# Mutating a minibinder against an OB domain-containing protein

The target was an OB domain-containing protein from a Planctomycetota bacterium.

Target sequence: MPNNSKTYISELKDNVGQEVTLCGWLYQSRASGKIQFLIIRDGTGLCQCILEKGKVSNELFEQLKHLGQESSLAVTGTIRADERSVGGFELAVTNAKIISPATDYPIQIDERYFRLDHPEFC

Starting binder sequence: SVEIRIEIFTHFLSDKQYSKFLSFLNNEGGKFYARVRELQAMEHKDEDEYDDKFFEYIKEIANQ

All structures and binding effects described here were computed, and none has been tested experimentally.

## Design 1

Asp48Gly and Asp51Thr removed two negative charges from the binder's third helix. The starting binder, the first incumbent, had no reliable pose, so neither aspartate had a known partner. Given these mutations, the variant was expected to fall short of the incumbent in binding. Its placement was also uncertain, although glycine's tendency to loosen helices may have contributed.

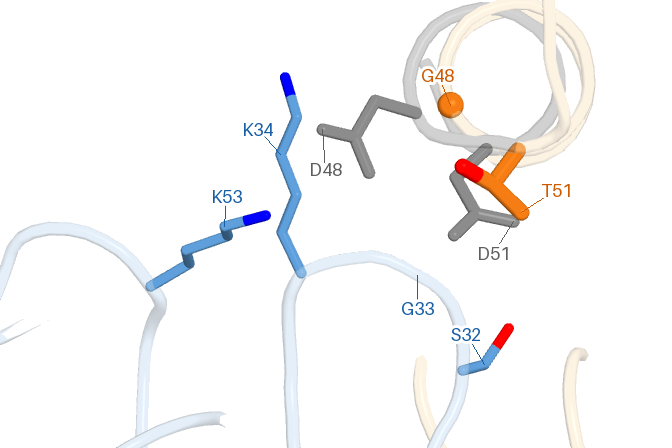
Asp48Gly and Asp51Thr near target Ser32, Gly33, Lys34 and Lys53, with old side chains gray, new ones orange and target residues blue. Each close-up shows one of several predicted models, with close polar atoms joined by dashes; only those that persist from model to model count as bonds in the text.

## Design 2

His11Tyr in the binder's first helix came with Asp15Glu in the second, and Lys45Ser and Asp46Ser in a loop. None of the original residues had assignable contacts. The substitutions reduced predicted affinity. No dependable pose emerged to show which was responsible.

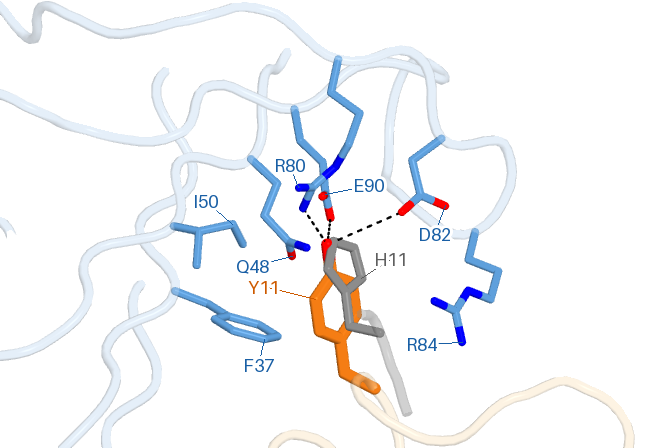
His11Tyr with target residues including Phe37, Ile50, Arg80 and Glu90.

## Design 3

Ile8Glu and His11Asn altered the binder's first helix, while Glu47Asp and Asp51Ser altered the third, all at positions with unknown partners. The variant showed reduced binding in the predictions, and its pose remained unresolved. Replacing a hydrophobic isoleucine with a charge could have been costly, but that mutation was not isolated.

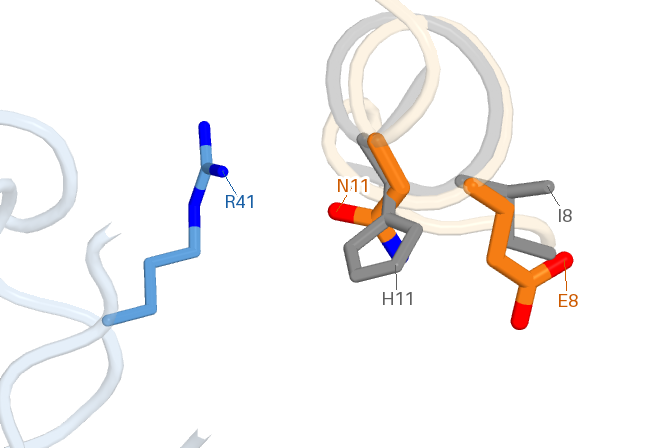
His11Asn and Ile8Glu near target Arg41, with the old binder laid onto the new pose.

## Design 4

His11Tyr and Phe12Asn changed neighbors in the binder's first helix, neither yet placed against the target. Together they weakened predicted affinity. The pair effectively moved a six-membered aromatic ring back one position, but without a credible pose the cause stayed unclear.

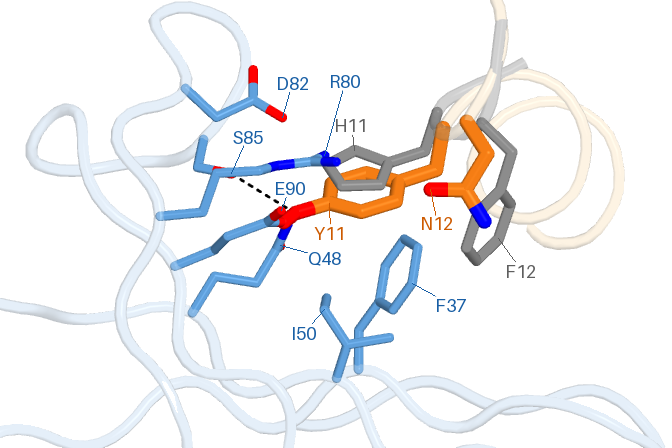
His11Tyr and Phe12Asn with target residues including Phe37, Ile50 and Glu90.

## Design 5

Arg5Tyr, Asp15Ala, Tyr18Phe and Asp51Glu spanned all three binder helices, again with no established contacts to lose. As far as predicted binding went, the combination was roughly neutral, and the incumbent stayed. The variant had no settled pose either. A neutral total could have concealed gains and losses that cancelled.

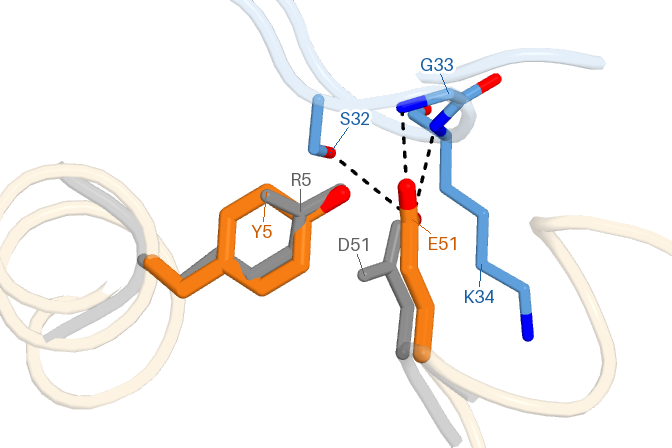
Asp51Glu and Arg5Tyr near target Ser32, Gly33 and Lys34.

## Design 6

Leu13Gln put a polar amide in the loop after the binder's first helix, replacing a leucine with no known target partner. With this mutation, the variant was expected to bind less well than the incumbent. It could not be placed reliably. The leucine may have supported the binder's own fold.

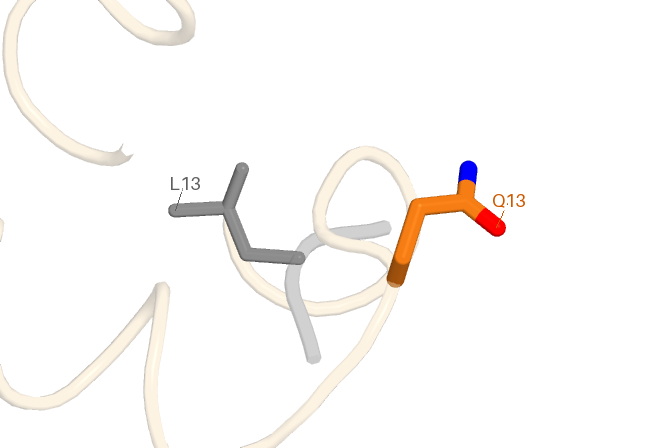
Leu13Gln, with the old binder laid onto the new pose and no target residue close enough to draw.

## Design 7

Ile4Val, Glu7Ser, His11Arg and Phe12Asn reworked one face of the binder's first helix, whose contacts were still undefined. These substitutions lowered predicted affinity, and no trustworthy pose appeared. Shrinking two hydrophobic side chains may have removed useful packing surface.

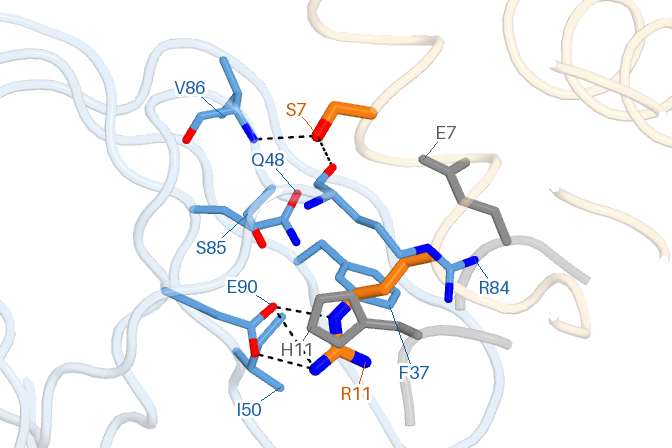
His11Arg and Glu7Ser with target residues including Phe37, Ile50, Arg84 and Glu90.

## Design 8

Met42Glu introduced a charge into the loop between the binder's second and third helices, where the methionine had no identified contacts. The variant showed essentially unchanged binding in the model and was not kept. Its pose was too uncertain to interpret.

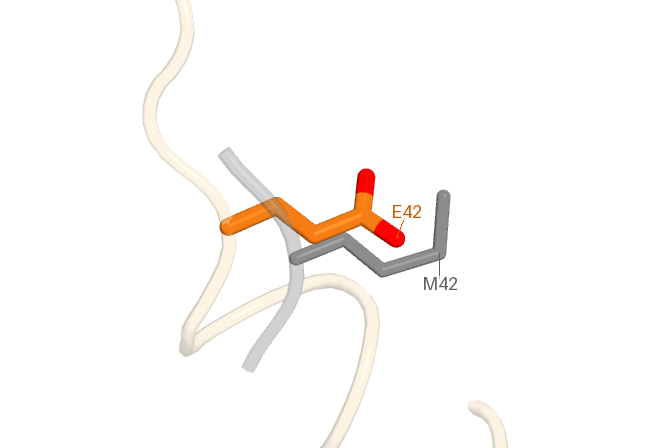
Met42Glu, with no target residue close enough to draw.

## Design 9

Thr10Met lengthened a side chain in the binder's first helix that had no known partner. This left predicted affinity about as it was. Methionine generally suits helices better than threonine, but no definite pose followed, and the starting sequence remained the incumbent.

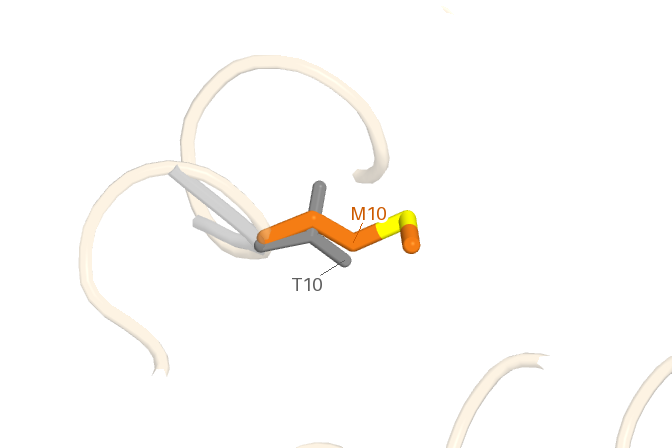
Thr10Met, with no target residue near enough to show.

## Design 10

Tyr18Arg replaced an aromatic residue of unknown contacts in the binder's second helix with a long, positive one. For predicted binding, the mutation was beneficial, and the variant became the incumbent.

The binder now had an interpretable pose, with its Arg18 lying against Arg84 in a target loop. Like charges usually repel, but the flat guanidinium groups of two arginines can stack. That may have helped, although this contact alone did not clearly explain the gain.

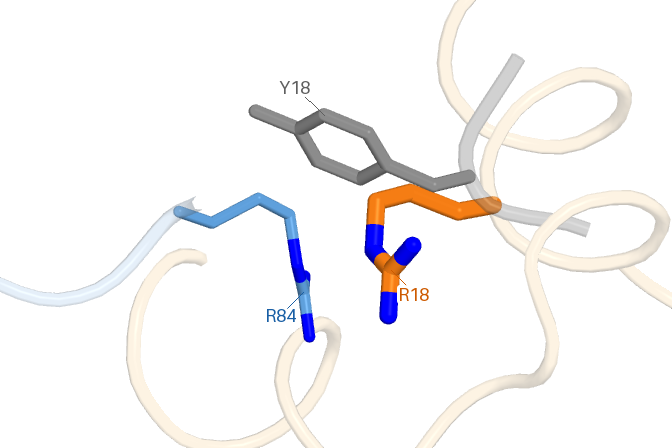
Tyr18Arg beside target Arg84.

## Design 11

Arg5Tyr in the binder's first helix was paired with Phe55Met in the third. Arg5 had rested against target Ser32, while Phe55 had no consistent target contact. Given both mutations, the variant was expected to surpass the incumbent by a wide margin, and it was carried forward.

Tyr5 kept the Ser32 contact and added a hydrogen bond to the backbone of target Gly33, while Met55 made no lasting contact. Elsewhere, binder Ile4 gained packing against target Arg30, and binder Phe9 and Asp51 against Ser32. Binder Glu7 stopped packing against Arg30, and binder Glu47 lost its hydrogen bond to the Gly33 backbone.

The binder seemed to have reseated around this target loop, though the pair could not separate the two contributions. Tyr5 had also appeared in design 5 without a net gain, suggesting that context mattered.

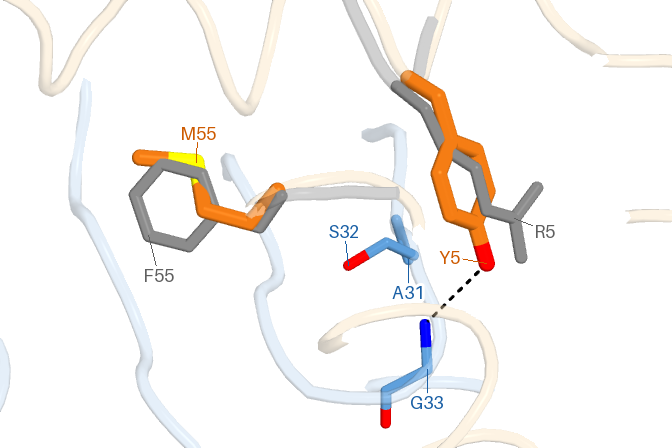
Arg5Tyr and Phe55Met, with target Ala31, Ser32 and Gly33.

## Design 12

Ile8Glu and Asp51Gln changed two well-connected binder residues. Ile8, in the first helix, had nestled against target Ala31, Ser32, Ile35 and Phe37. Asp51, in the third, had lain along the target's Ser32–Lys34 loop, hydrogen bonding to Ser32 and to the backbone of Gly33 and Lys34. The substitutions sharply reduced predicted affinity.

The variant lost its defined pose. Glutamate would pay to shed water against a largely nonpolar patch, and the longer, neutral glutamine might not reproduce aspartate's hydrogen bonds. Either could have accounted for the loss.

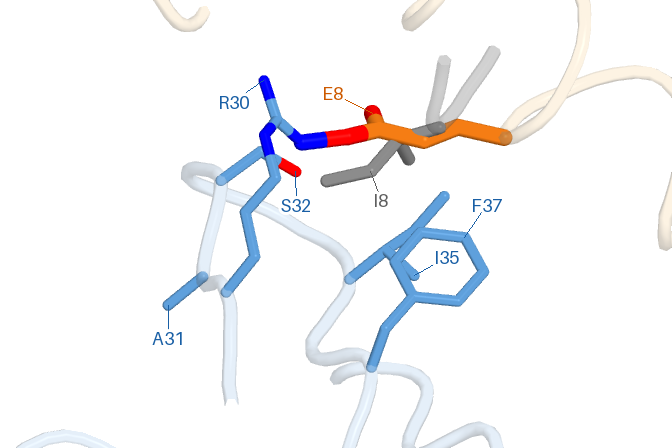
Ile8Glu with target Arg30, Ala31, Ser32, Ile35 and Phe37.

## Design 13

Glu7Leu, Ile8Ala and His11Ala in the binder's first helix came with Asp48Ser in the third. Glu7 had formed a salt bridge with target Arg30, and Ile8 had covered the patch around target Ile35 and Phe37. His11 had touched target Phe37 and hydrogen bonded to Arg80, Glu90 and, through its backbone, Arg84. Asp48 had lain against target Lys34 and Lys53, forming a salt bridge with the latter.

The variant showed greatly reduced binding in the predictions, with no reliable pose. Removing two charge pairs and trimming two packing residues probably cost too much together, but their shares were unknown.

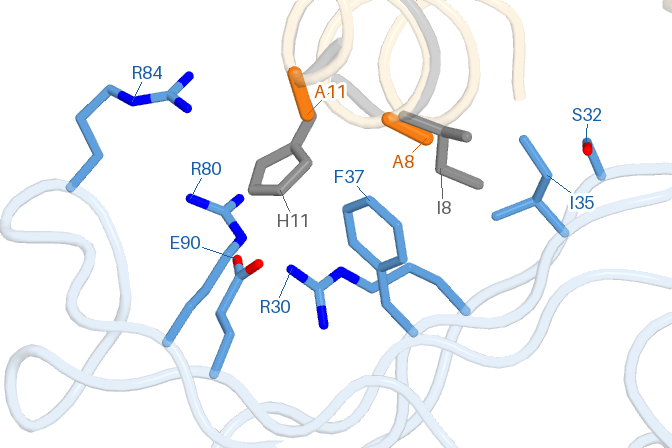
His11Ala and Ile8Ala laid onto the earlier design's pose, with target residues including Ile35, Phe37, Arg80 and Glu90.

## Design 14

Gln17Glu and Glu28Asn in the binder's second helix were combined with His44Tyr in a loop and Glu47Gln in the third helix. Only Glu47 had consistently met the target, touching Gly33 and forming a salt bridge with Lys65. The set improved predicted affinity, and all four mutations entered the new incumbent.

Gln47 still touched Gly33 but gave up the salt bridge, and the other three made no persistent target contacts. The contacts did not explain the gain, though the bridge to Lys65 appeared dispensable in this combination.

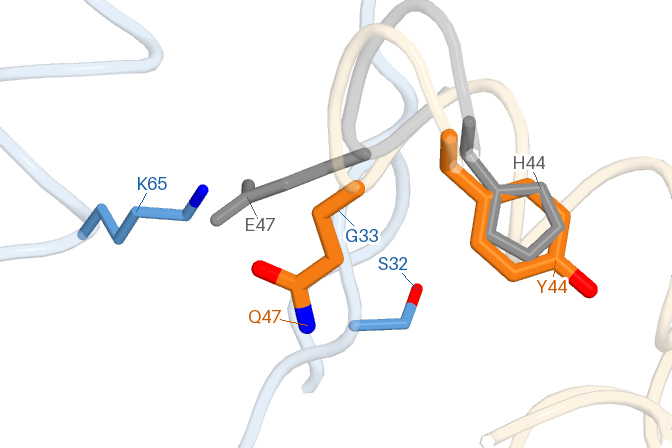
Glu47Gln and His44Tyr, with target Ser32, Gly33 and Lys65.

## Design 15

Ile4Asp, Ile8Gln and Phe12Tyr made the binder's first helix more polar, and Arg18Asn altered the second. Ile4 had leaned on target Arg30, Ile8 on Ala31, Ser32, Ile35 and Phe37, Phe12 on Ile35, Phe37 and Glu52, and Arg18 on Arg84. For predicted binding, the combination was severely detrimental.

No stable placement survived. Polar groups probably suited the target's Ile35 and Phe37 poorly, although losing the arginine pairing could also have mattered.

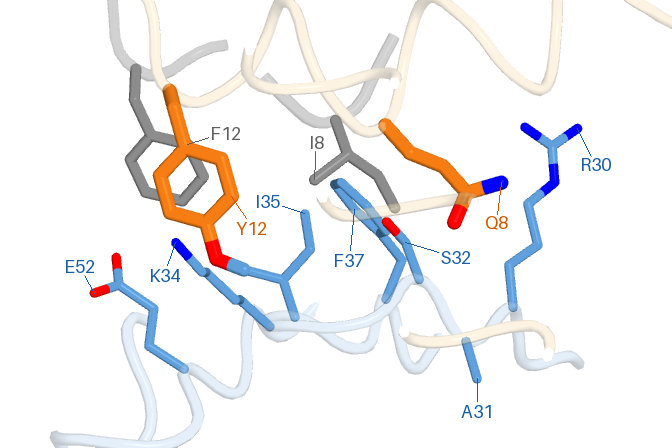
Ile8Gln and Phe12Tyr with target residues including Ala31, Ile35, Phe37 and Glu52.

## Design 16

Tyr5Arg restored the original residue in the binder's first helix. Tyr5 had packed against target Ser32 and hydrogen bonded to the Gly33 backbone. Given this reversal, the variant was expected to fall far short of the incumbent, and its pose became uncertain.

This single mutation isolated the value of Tyr5 in this background. A rigid ring bearing a hydroxyl plausibly held the loop better than flexible arginine, whose charge may also have been unwelcome near target Arg30 and Lys34.

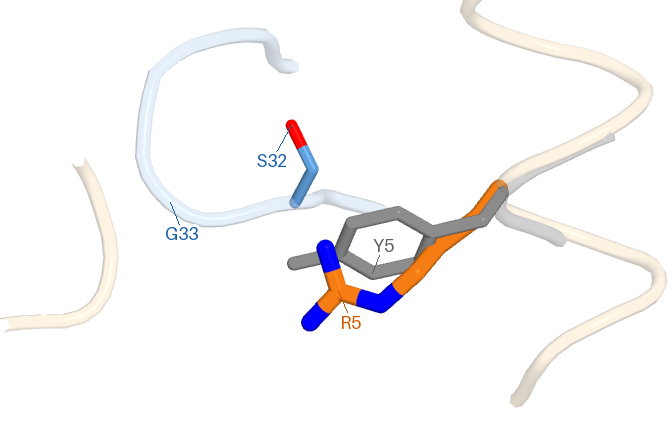
Tyr5Arg laid onto the earlier design's pose, with target Ser32 and Gly33.

## Design 17

Glu7Ala shortened the residue in the binder's first helix that had formed a salt bridge with target Arg30. The substitution greatly reduced predicted affinity.

Ala7 only grazed target Arg30 and Phe37, and binder Ile4 lost its packing against Arg30. The glutamate probably both complemented the arginine's charge and held it where Ile4 could reach it.

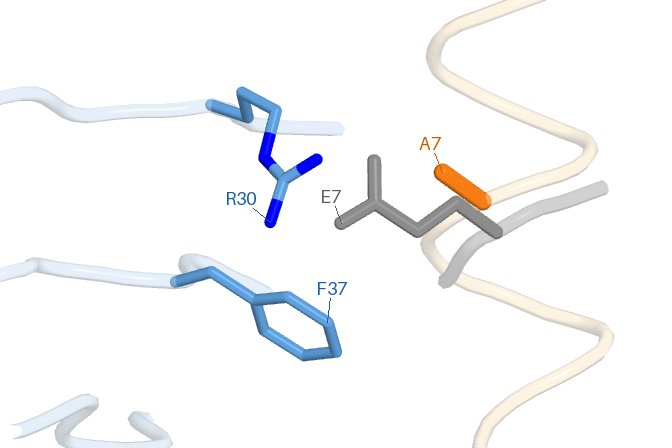
Glu7Ala with target Arg30 and Phe37.

## The final design and what the target favored

Design 14 was the best overall, with a confidently modeled interface and far better predicted binding than the start. It carried Arg5Tyr, Gln17Glu, Tyr18Arg, Glu28Asn, His44Tyr, Glu47Gln and Phe55Met.

Final binder sequence: SVEIYIEIFTHFLSDKERSKFLSFLNNNGGKFYARVRELQAMEYKDQDEYDDKFMEYIKEIANQ

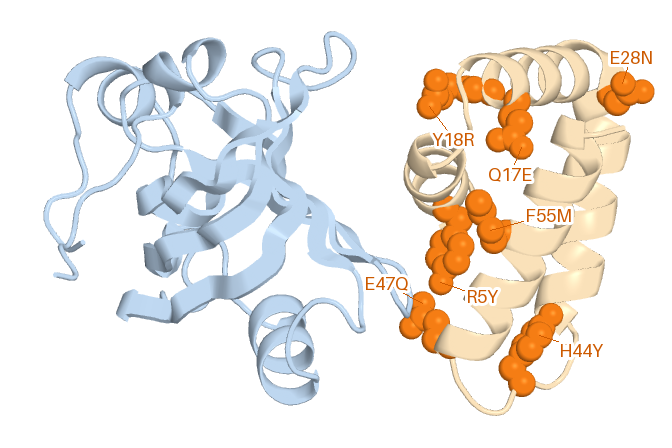
The final complex, with the target pale blue, the binder pale orange and side chains that differ from the start as orange spheres.

Single mutations gave the clearest lessons. The predictions favored tyrosine at binder position 5 against the target's Ser32–Gly33 loop, glutamate at 7 opposite target Arg30, and arginine over tyrosine at 18 beside target Arg84.

Support for the remaining positions came from contacts and combined mutations. The models favored hydrophobic binder side chains, with Ile8, Phe9 and Phe12 covering the patch around target Ile35, and Ile4 against target Arg30. Binder His11 suited a mixed site, packing on target Phe37 and Ile50 while hydrogen bonding to Glu90. The binder's third helix supplied short acidic residues: Asp51 hydrogen bonded to the target's Ser32–Lys34 loop, Asp48 paired with target Lys53, and Asp52 with target Lys34.

The predictions argued against arginine at binder position 5 and against removing the acid at 7. Less directly, they disfavored polar or smaller residues on the first helix's hydrophobic face and the replacement of His11, Asp48 or Asp51.